The starting design was an antibody Fv that sat against a bacterial protein of the lactococcin 972 bacteriocin family, with loops from both chains reaching a surface of basic and aromatic side chains. All structures and binding outcomes described here were computed, and none was measured experimentally.

Target sequence: MSTVWRHFAAVPITGLLLASTATIAMADTVNPPEGGVWRYGRGYSDYLHGSKKHGSSVQGVNFVRSPCVKAGSWSYARTDAAWFGNKAWYRTC

Starting design: VH: QVQLVQSGAEVKKPGASVKVSCKASGYTFADYAHHWVRQAPGQGLEWMGYISVEVSSIKYNEKFRGKATMTSDTSASTAYMELSSLRSDDTAVYYCAREIEPRAPFDYWGQGTTVTVSS VL: DIVMTQSPSTLSASVGDRVTITCKASQDISDALAWYQQKPGKAPKLLISDADILESGVPSRFSGSGSGTEFTLTISSLQPDDFATYFCQQYDKLPLTFGQGTKLEIK

This is the structural model for those sequences.
Amino acid sequence: MSTVWRHFAAVPITGLLLASTATIAMADTVNPPEGGVWRYGRGYSDYLHGSKKHGSSVQGVNFVRSPCVKAGSWSYARTDAAWFGNKAWYRTC
Amino acid sequence: QVQLVQSGAEVKKPGASVKVSCKASGYTFADYAHHWVRQAPGQGLEWMGYISVEVSSIKYNEKFRGKATMTSDTSASTAYMELSSLRSDDTAVYYCAREIEPRAPFDYWGQGTTVTVSS
Amino acid sequence: DIVMTQSPSTLSASVGDRVTITCKASQDISDALAWYQQKPGKAPKLLISDADILESGVPSRFSGSGSGTEFTLTISSLQPDDFATYFCQQYDKLPLTFGQGTKLEIK
């Protein structure tokens, strides 16, 4: 199982995101090295792979994990975005 | 190579407490959730909870709330579990384990720490 | 809590036999199911993830199937190294739960 993740900077309840944060992730659409198209953001993670079974997961208010779907179909994971701690993953199966 | 090395066996009297450690190597500790699982003698496996630095989350199986306290030290790549007010039925092997991703199965396990509680 | 029920509890078999172990979930867990092997005095070892994905280094005689509430682990031709206790685990919802285990013994 290959798993890749991205995490997103969150605004703390105090309203300050400290400049010392090493990584700030934001919504994007990318072509992962494992192949396919990964679309992710706060509260969603969608992945399409043309030749392998695959899936996606998201952490927002809840954690949602897609099943492994067949090649050529999109996997979907959706939840309400959280104030902080939002993360998204894709995987090949 | 990924490895989880736990602290050694403990023998305790009822009413004492014990803190078990789980040192990770071969990966970035903060990127994974670490779980604790117990196995009483001759019994199956029971999930106790996890700690995740990455999403700032600690979750306990309600059955162990108040009994177990999970902490971590990211600079030492170490997860800890403290059991308080030990009773004889806390006698078990306690495992730490790493999940592949949130709510995924455990791909690596520590060797287990035997805690024996006897009067 | 999602209850995971394994059957049989104990299975006696000979080298070369095809064996099947069943795991039932008390509610739909999609494919969020793993199989572990445990030998006495050892930590569990992950064999199968997502119901049917064989983990790296696990012999191809092991296979998994199922979705929803009913799952199987099959060993196509039993080897001496396969005598152990097997259990399933769901990871769809917290608390994470394990089956009670199936002890596979030499006949």
């Amino acid at each position: 199982m290959s798993t890749v993740w991205r995490h997103f900077a969150a605004v703390p309840i105090t309203g300050l995101l400290l400049a010392s944060t090493a990584t700030i992730a934001m919504a994007d659409t990318v072509n992962p090295p494992e192949g396919g198209v990964w679309r992710y953001g706060r509260g969603y993670s969608d992945y399409l792979h043309g030749s392998k079974k695959h899936g996606s997961s998201v952490q927002g208010v809840n954690f949602v994990r897609s099943p492994c779907v067949k090649a050529g179909s999109w996997s979907y994971a959706r939840t309400d975005a959280a104030w902080f701690g939002n993360k998204a993953w894709y995987r090949t199966c | 190579q990924v490895q989880l090395v736990q602290s050694g066996a403990e023998v305790k009297k009822p009413g004492a407490s014990v803190k078990v450690s789980c040192k990770a190597s071969g990966y970035t500790f903060a990127d994974y959730a670490h779980h604790w699982v117990r196995q009483a003698p001759g019994q199956g496996l029971e999930w106790m909870g996890y700690i995740s630095v990455e999403v700032s989350s600690i979750k306990y199986n309600e059955k162990f709330r108040g009994k177990a306290t999970m902490t971590s030290d990211t600079s030492a790549s170490t997860a800890y579990m403290e059991l308080s007010s030990l009773r004889s039925d806390d006698t078990a092997v306690y495992y730490c384990a790493r999940e592949i991703e949130p709510r995924a199965p455990f791909d690596y396990w520590g060797q287990g720490t035997t805690v024996t509680v006897s009067s | 809590d999602i209850v995971m029920t394994q059957s049989p509890s104990t299975l006696s078999a000979s080298v070369g036999d095809r064996v099947t172990i069943t795991c039932k979930a008390s509610q739909d867990i999609s494919d969020a199911l793993a199989w572990y092997q445990q030998k006495p005095g050892k930590a569990p070892k992950l064999l199968i993830s997502d119901a049917d994905i064989l983990e790296s280094g696990v012999p191809s005689r092991f296979s998994g199937s199922g979705s929803g509430t009913e799952f199987t682990l099959t060993i196509s031709s039993l080897q001496p190294d396969d005598f152990a206790t097997y259990f399933c685990q769901q990871y769809d919802k917290l608390p994470l739960t394990f089956g009670q285990g199936t002890k596979l013994e030499i006949k």

Residues are numbered sequentially along each chain, and those not marked heavy or light belong to the target. In CDR-H3, heavy Glu101 formed salt bridges with Arg65 and Arg91, heavy Pro102 lay against Phe63 and Trp89, and heavy Arg103 touched Phe63. Heavy Glu54 paired with Lys87 and hydrogen-bonded to His7, while heavy Val55 also met Lys87. Light Asp50 bridged to Arg65 and Arg91, and light Asp52 to Lys53. Light Asp31 engaged Pro67 and Cys68, light Ile53 touched Cys93, and light Tyr91 rested on Arg65.

The first swap, heavy R103E, was predicted to bind more weakly than the start. Arginine had lain against Phe63, and glutamate reversed the charge beside that ring. The new complex could not be placed reliably, leaving the cause uncertain.

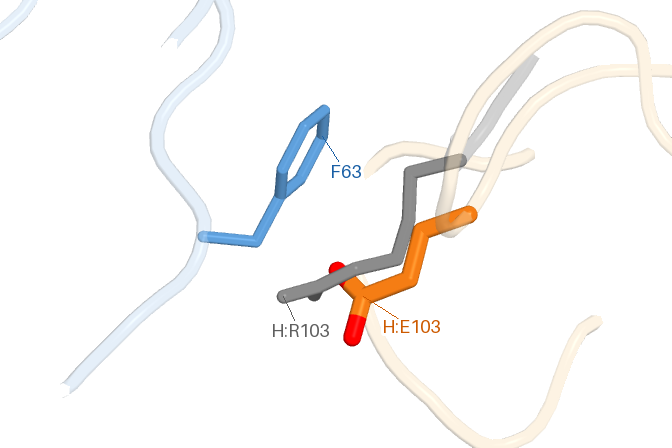
Heavy R103E beside target Phe63, with the old side chain gray, the new one orange and the target residue blue. These views use one predicted model apiece and draw its polar contacts as dashes; the text goes by what most predictions agree on, which may be fewer bonds.

Heavy E101D/light D31N also weakened predicted binding. The heavy swap shortened the acid that had reached Arg65 and Arg91, and the light swap neutralized the residue hydrogen-bonded to the Cys68 backbone. Either might have been costly, but no dependable pose emerged.

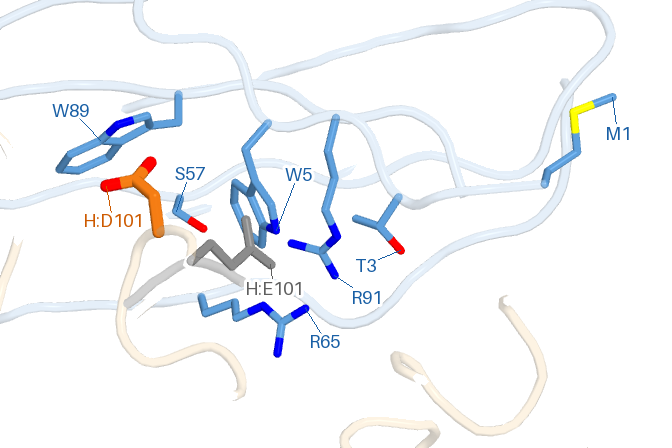
Heavy E101D among target residues including Ser57, Arg65, Trp89 and Arg91.

Heavy E54V/P102L was predicted to be damaging. Valine could not reproduce glutamate's polar bonds to Lys87 and His7, and leucine replaced the rigid proline ring against Phe63 and Trp89. With the pose unresolved, lost charge pairing and a looser loop both remained plausible explanations.

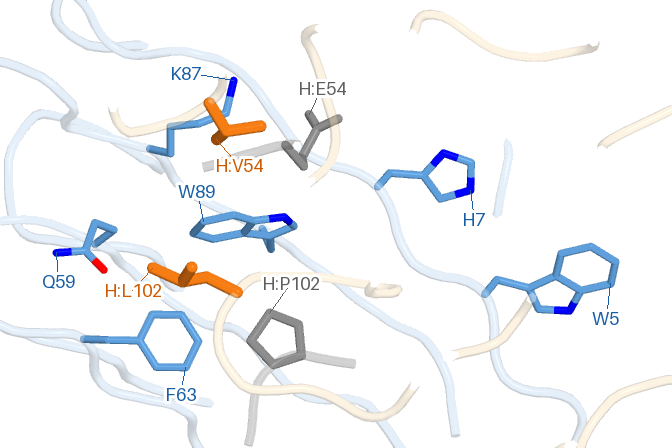
Heavy E54V/P102L with target residues including His7, Phe63, Lys87 and Trp89.

For heavy A104E/light D31Y/light D52N, predicted binding was weaker. Alanine had only grazed Arg65, whereas the light aspartates had engaged Pro67, Cys68 and Lys53. Removing their charges or adding bulk may have hurt, although this design gave no trustworthy geometry.

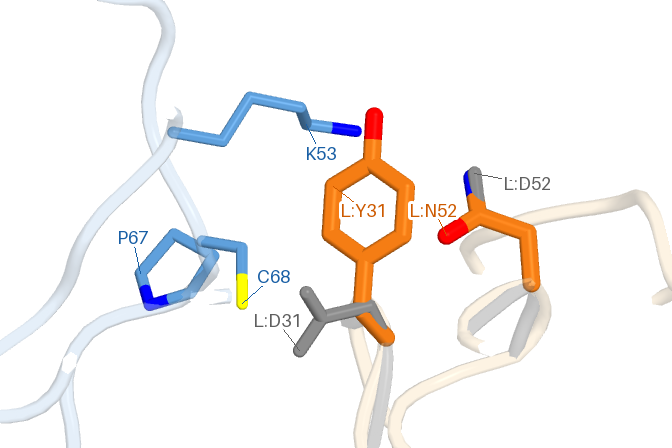
Light D31Y/D52N laid onto the earlier design's pose, near target Lys53, Pro67 and Cys68.

The heavy R103L design was predicted to bind more weakly, so the start remained the incumbent. Leucine might seem a natural replacement for arginine against Phe63, but its placement was uncertain, and hydrophobicity alone apparently did not suffice.

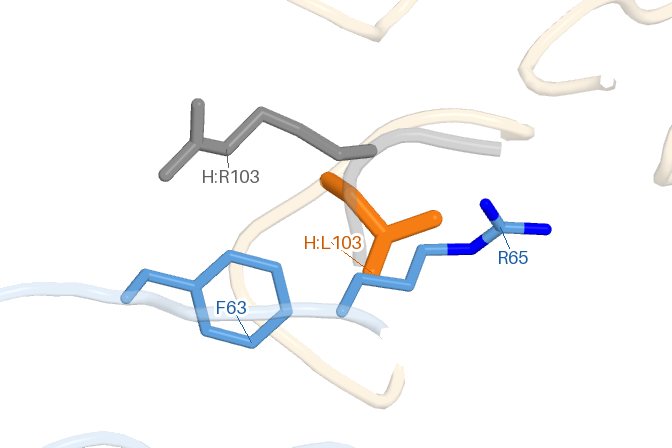
Heavy R103L near target Phe63 and Arg65.

Light I53N was predicted to bind more tightly and became the incumbent. Asparagine touched Cys93 as isoleucine had, while the pose shifted. A polar amide may have suited the target's C-terminus better than a branched hydrocarbon, though the retained contact did not itself explain the gain.

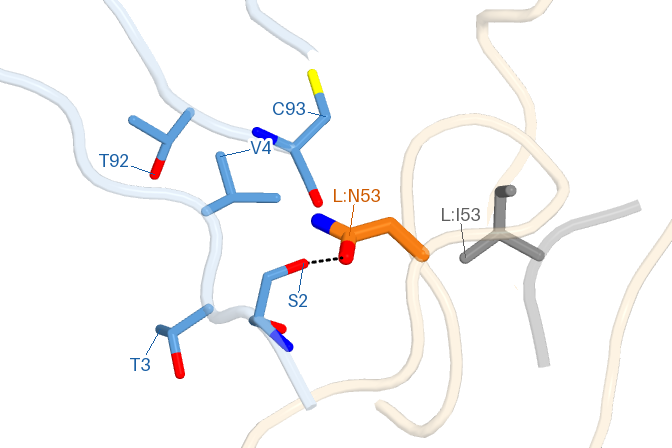
Light I53N with target residues including Thr92 and Cys93.

On that background, heavy R103E/light D92K made predicted binding far stronger, and both swaps were carried forward. Glutamate kept the contact with Phe63, and neither residue at light 92 touched the target steadily. As the pose moved, heavy Val55 gained Gln59 and Gly85, and Arg65 exchanged its salt bridge to light Asp31, present in the previous incumbent, for one to heavy Glu101. Since heavy R103E alone had been unfavorable in the start, the gain could have reflected the light lysine, the new background or their interplay with the glutamate.

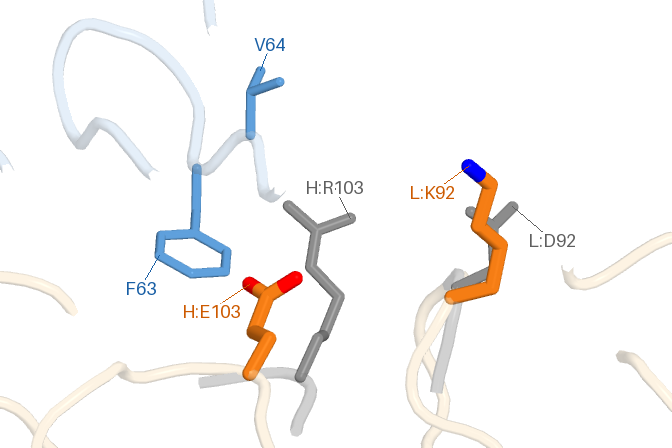
Heavy R103E/light D92K with target Phe63 and Val64.

Heavy I100V was predicted to be damaging and was set aside. Isoleucine had contacted Ala9 and Trp89. In a shifted pose, the smaller valine met Arg6, Phe8 and Trp89 and made a backbone hydrogen bond to Trp89. These contacts offered no clear reason for the loss.

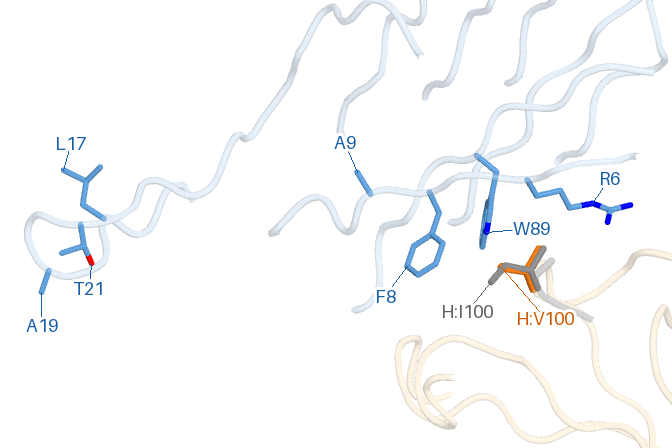
Heavy I100V among target residues including Arg6, Phe8, Ala9 and Trp89.

Heavy E99S/heavy I100V/light S30Q was predicted to bind far more tightly and became the incumbent. Heavy 99 had no stable target contact before or after, and heavy 100 went from resting on Ala9 and Trp89 to merely brushing Trp89. Light Gln30 settled against Pro67, which serine had scarcely reached. The pose shifted, and heavy Val55 left Gly85. Glutamine's reach or removal of an acid from the base of CDR-H3 may have helped, but neither was tested alone.

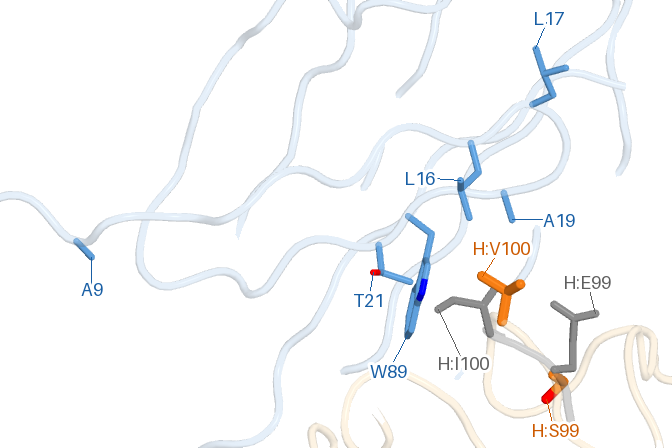
Heavy E99S/I100V with target residues including Ala9 and Trp89.

With heavy E103L, predicted binding was weaker. Leucine preserved the Phe63 contact, but the pose moved and Arg65 traded its salt bridge with heavy Glu101 for one with light Asp31. This reversed the earlier exchange, suggesting that in this background heavy Glu103 favored the pose that paired heavy Glu101 with Arg65.

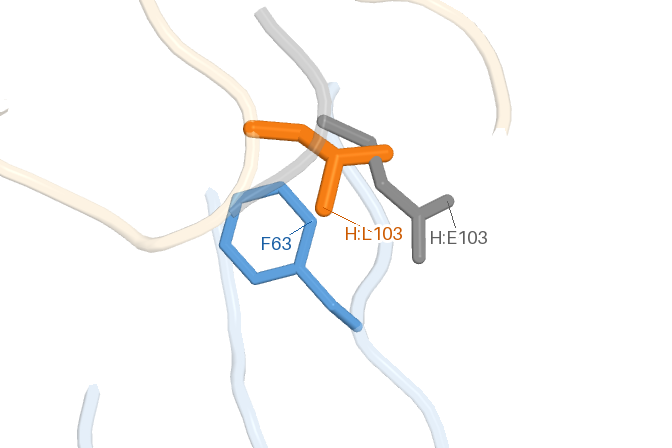
Heavy E103L beside target Phe63.

Heavy E101D/heavy P102M/light D50E was predicted to bind far more weakly. Heavy Asp101 kept the hydrogen bond to Ser57 and contact with Phe63 and Trp89, and gained Trp5, but lost the Arg65 salt bridge. Methionine added Gln59 to proline's aromatic partners, and light Glu50 retained Arg65, Arg91 and Cys68. The altered pose also brought heavy Asp31 to His7, heavy Val55 to Gly85 and heavy Val100 to Trp5. The shorter acid or the loss of proline's rigidity may have outweighed these additions, although no swap was isolated.

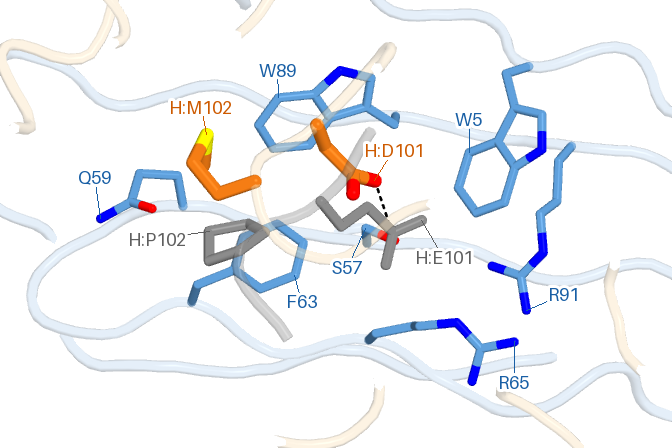
Heavy E101D/P102M with target residues including Ser57, Phe63, Arg65 and Trp89.

Heavy S56T/light D52P was predicted to be tolerated, with no clear advantage over the incumbent, which stayed. Threonine lay against Phe84 as serine had, while proline gave up the Lys53 salt bridge and found no steady partner. That ion pair therefore seemed dispensable, unless threonine compensated for it.

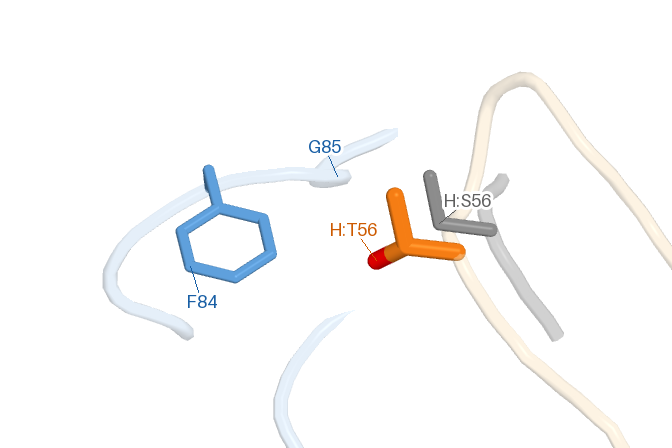
Heavy S56T near target Phe84 and Gly85.

Light D31L weakened predicted binding. Leucine still touched Pro67 but lost aspartate's hydrogen bond to the Cys68 backbone. Light Gln30 also came away from Pro67, while heavy Ala104 gained Arg65. This target loop appeared to prefer a small polar partner to a purely hydrophobic one.

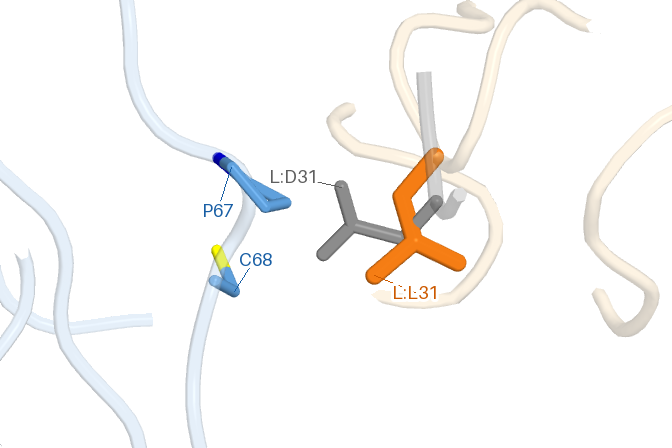
Light D31L beside target Pro67 and Cys68.

Heavy E54T/S56R left predicted binding about the same and was not adopted. Threonine replaced the Lys87 salt bridge with a hydrogen bond, arginine maintained serine's contact with Phe84, and heavy Val55 gained Trp89. A neutral polar partner for Lys87 seemed adequate in this combination.

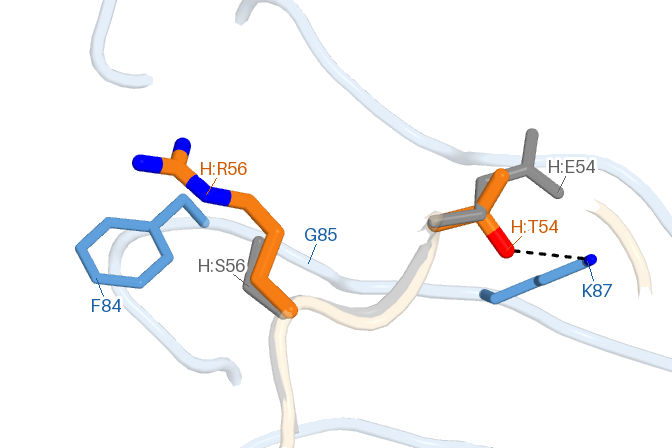
Heavy E54T/S56R near target Phe84, Gly85 and Lys87, with the old binder laid onto the new pose.

Heavy D31K was predicted to be tolerated, without displacing the incumbent. Both residues made a backbone hydrogen bond to Lys87, which probably explained why reversing the side-chain charge mattered so little.

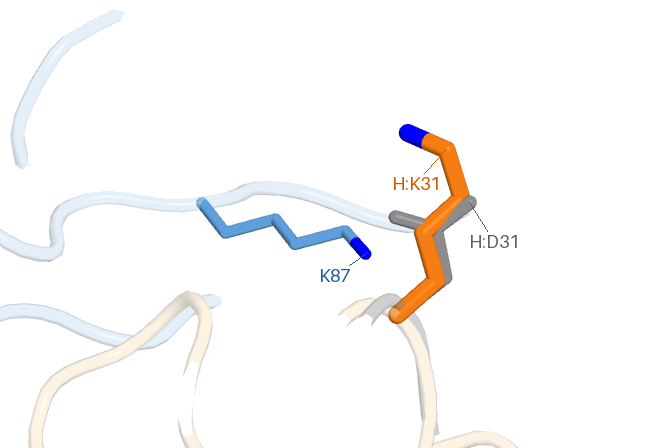
Heavy D31K beside target Lys87.

The best design overall thus carried heavy E99S/I100V/R103E and light S30Q/I53N/D92K. It was predicted to bind far more tightly than the start, with a confidently modelled interface.

Final design: VH: QVQLVQSGAEVKKPGASVKVSCKASGYTFADYAHHWVRQAPGQGLEWMGYISVEVSSIKYNEKFRGKATMTSDTSASTAYMELSSLRSDDTAVYYCARSVEPEAPFDYWGQGTTVTVSS VL: DIVMTQSPSTLSASVGDRVTITCKASQDIQDALAWYQQKPGKAPKLLISDADNLESGVPSRFSGSGSGTEFTLTISSLQPDDFATYFCQQYKKLPLTFGQGTKLEIK

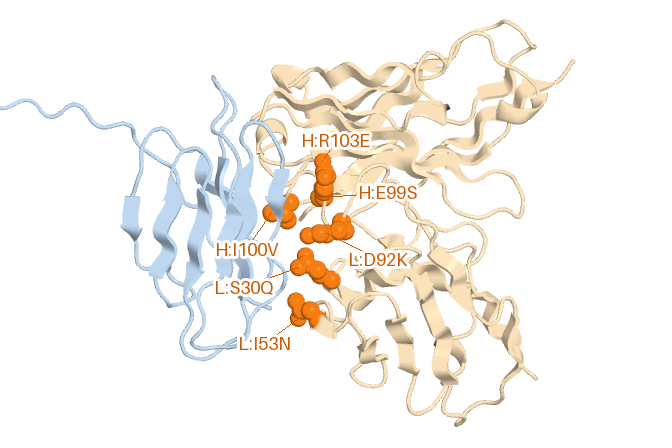
The whole final complex, with the target pale blue, the binder pale orange and side chains that differ from the start as orange spheres.

Taken together, the predictions favored a binder that met the target's strand arginines with well-placed acids and covered the neighboring aromatic rings. Heavy Glu101 reached Arg65 and Ser57, light Asp50 paired with Arg65 and Arg91, and the compact heavy Pro102 lay on Phe63 and Trp89. Heavy 103 favored glutamate over leucine in the final background. Along the target's loops, polar side chains were preferred: aspartate at light 31 for the Cys68 backbone, asparagine at light 53 against Cys93 and, less certainly, glutamine at light 30 against Pro67. Heavy 31, 54 and 56 and light 52 accepted the changes made to the final design.

The predictions argued against leucine at heavy 103 or light 31 and, on the evidence of combined swaps only, against shortening heavy Glu101 or replacing heavy Pro102. They also favored judging swaps in context, since added contacts did not ensure stronger predicted binding, and heavy R103E and I100V, each unfavorable alone, both belonged to the best design.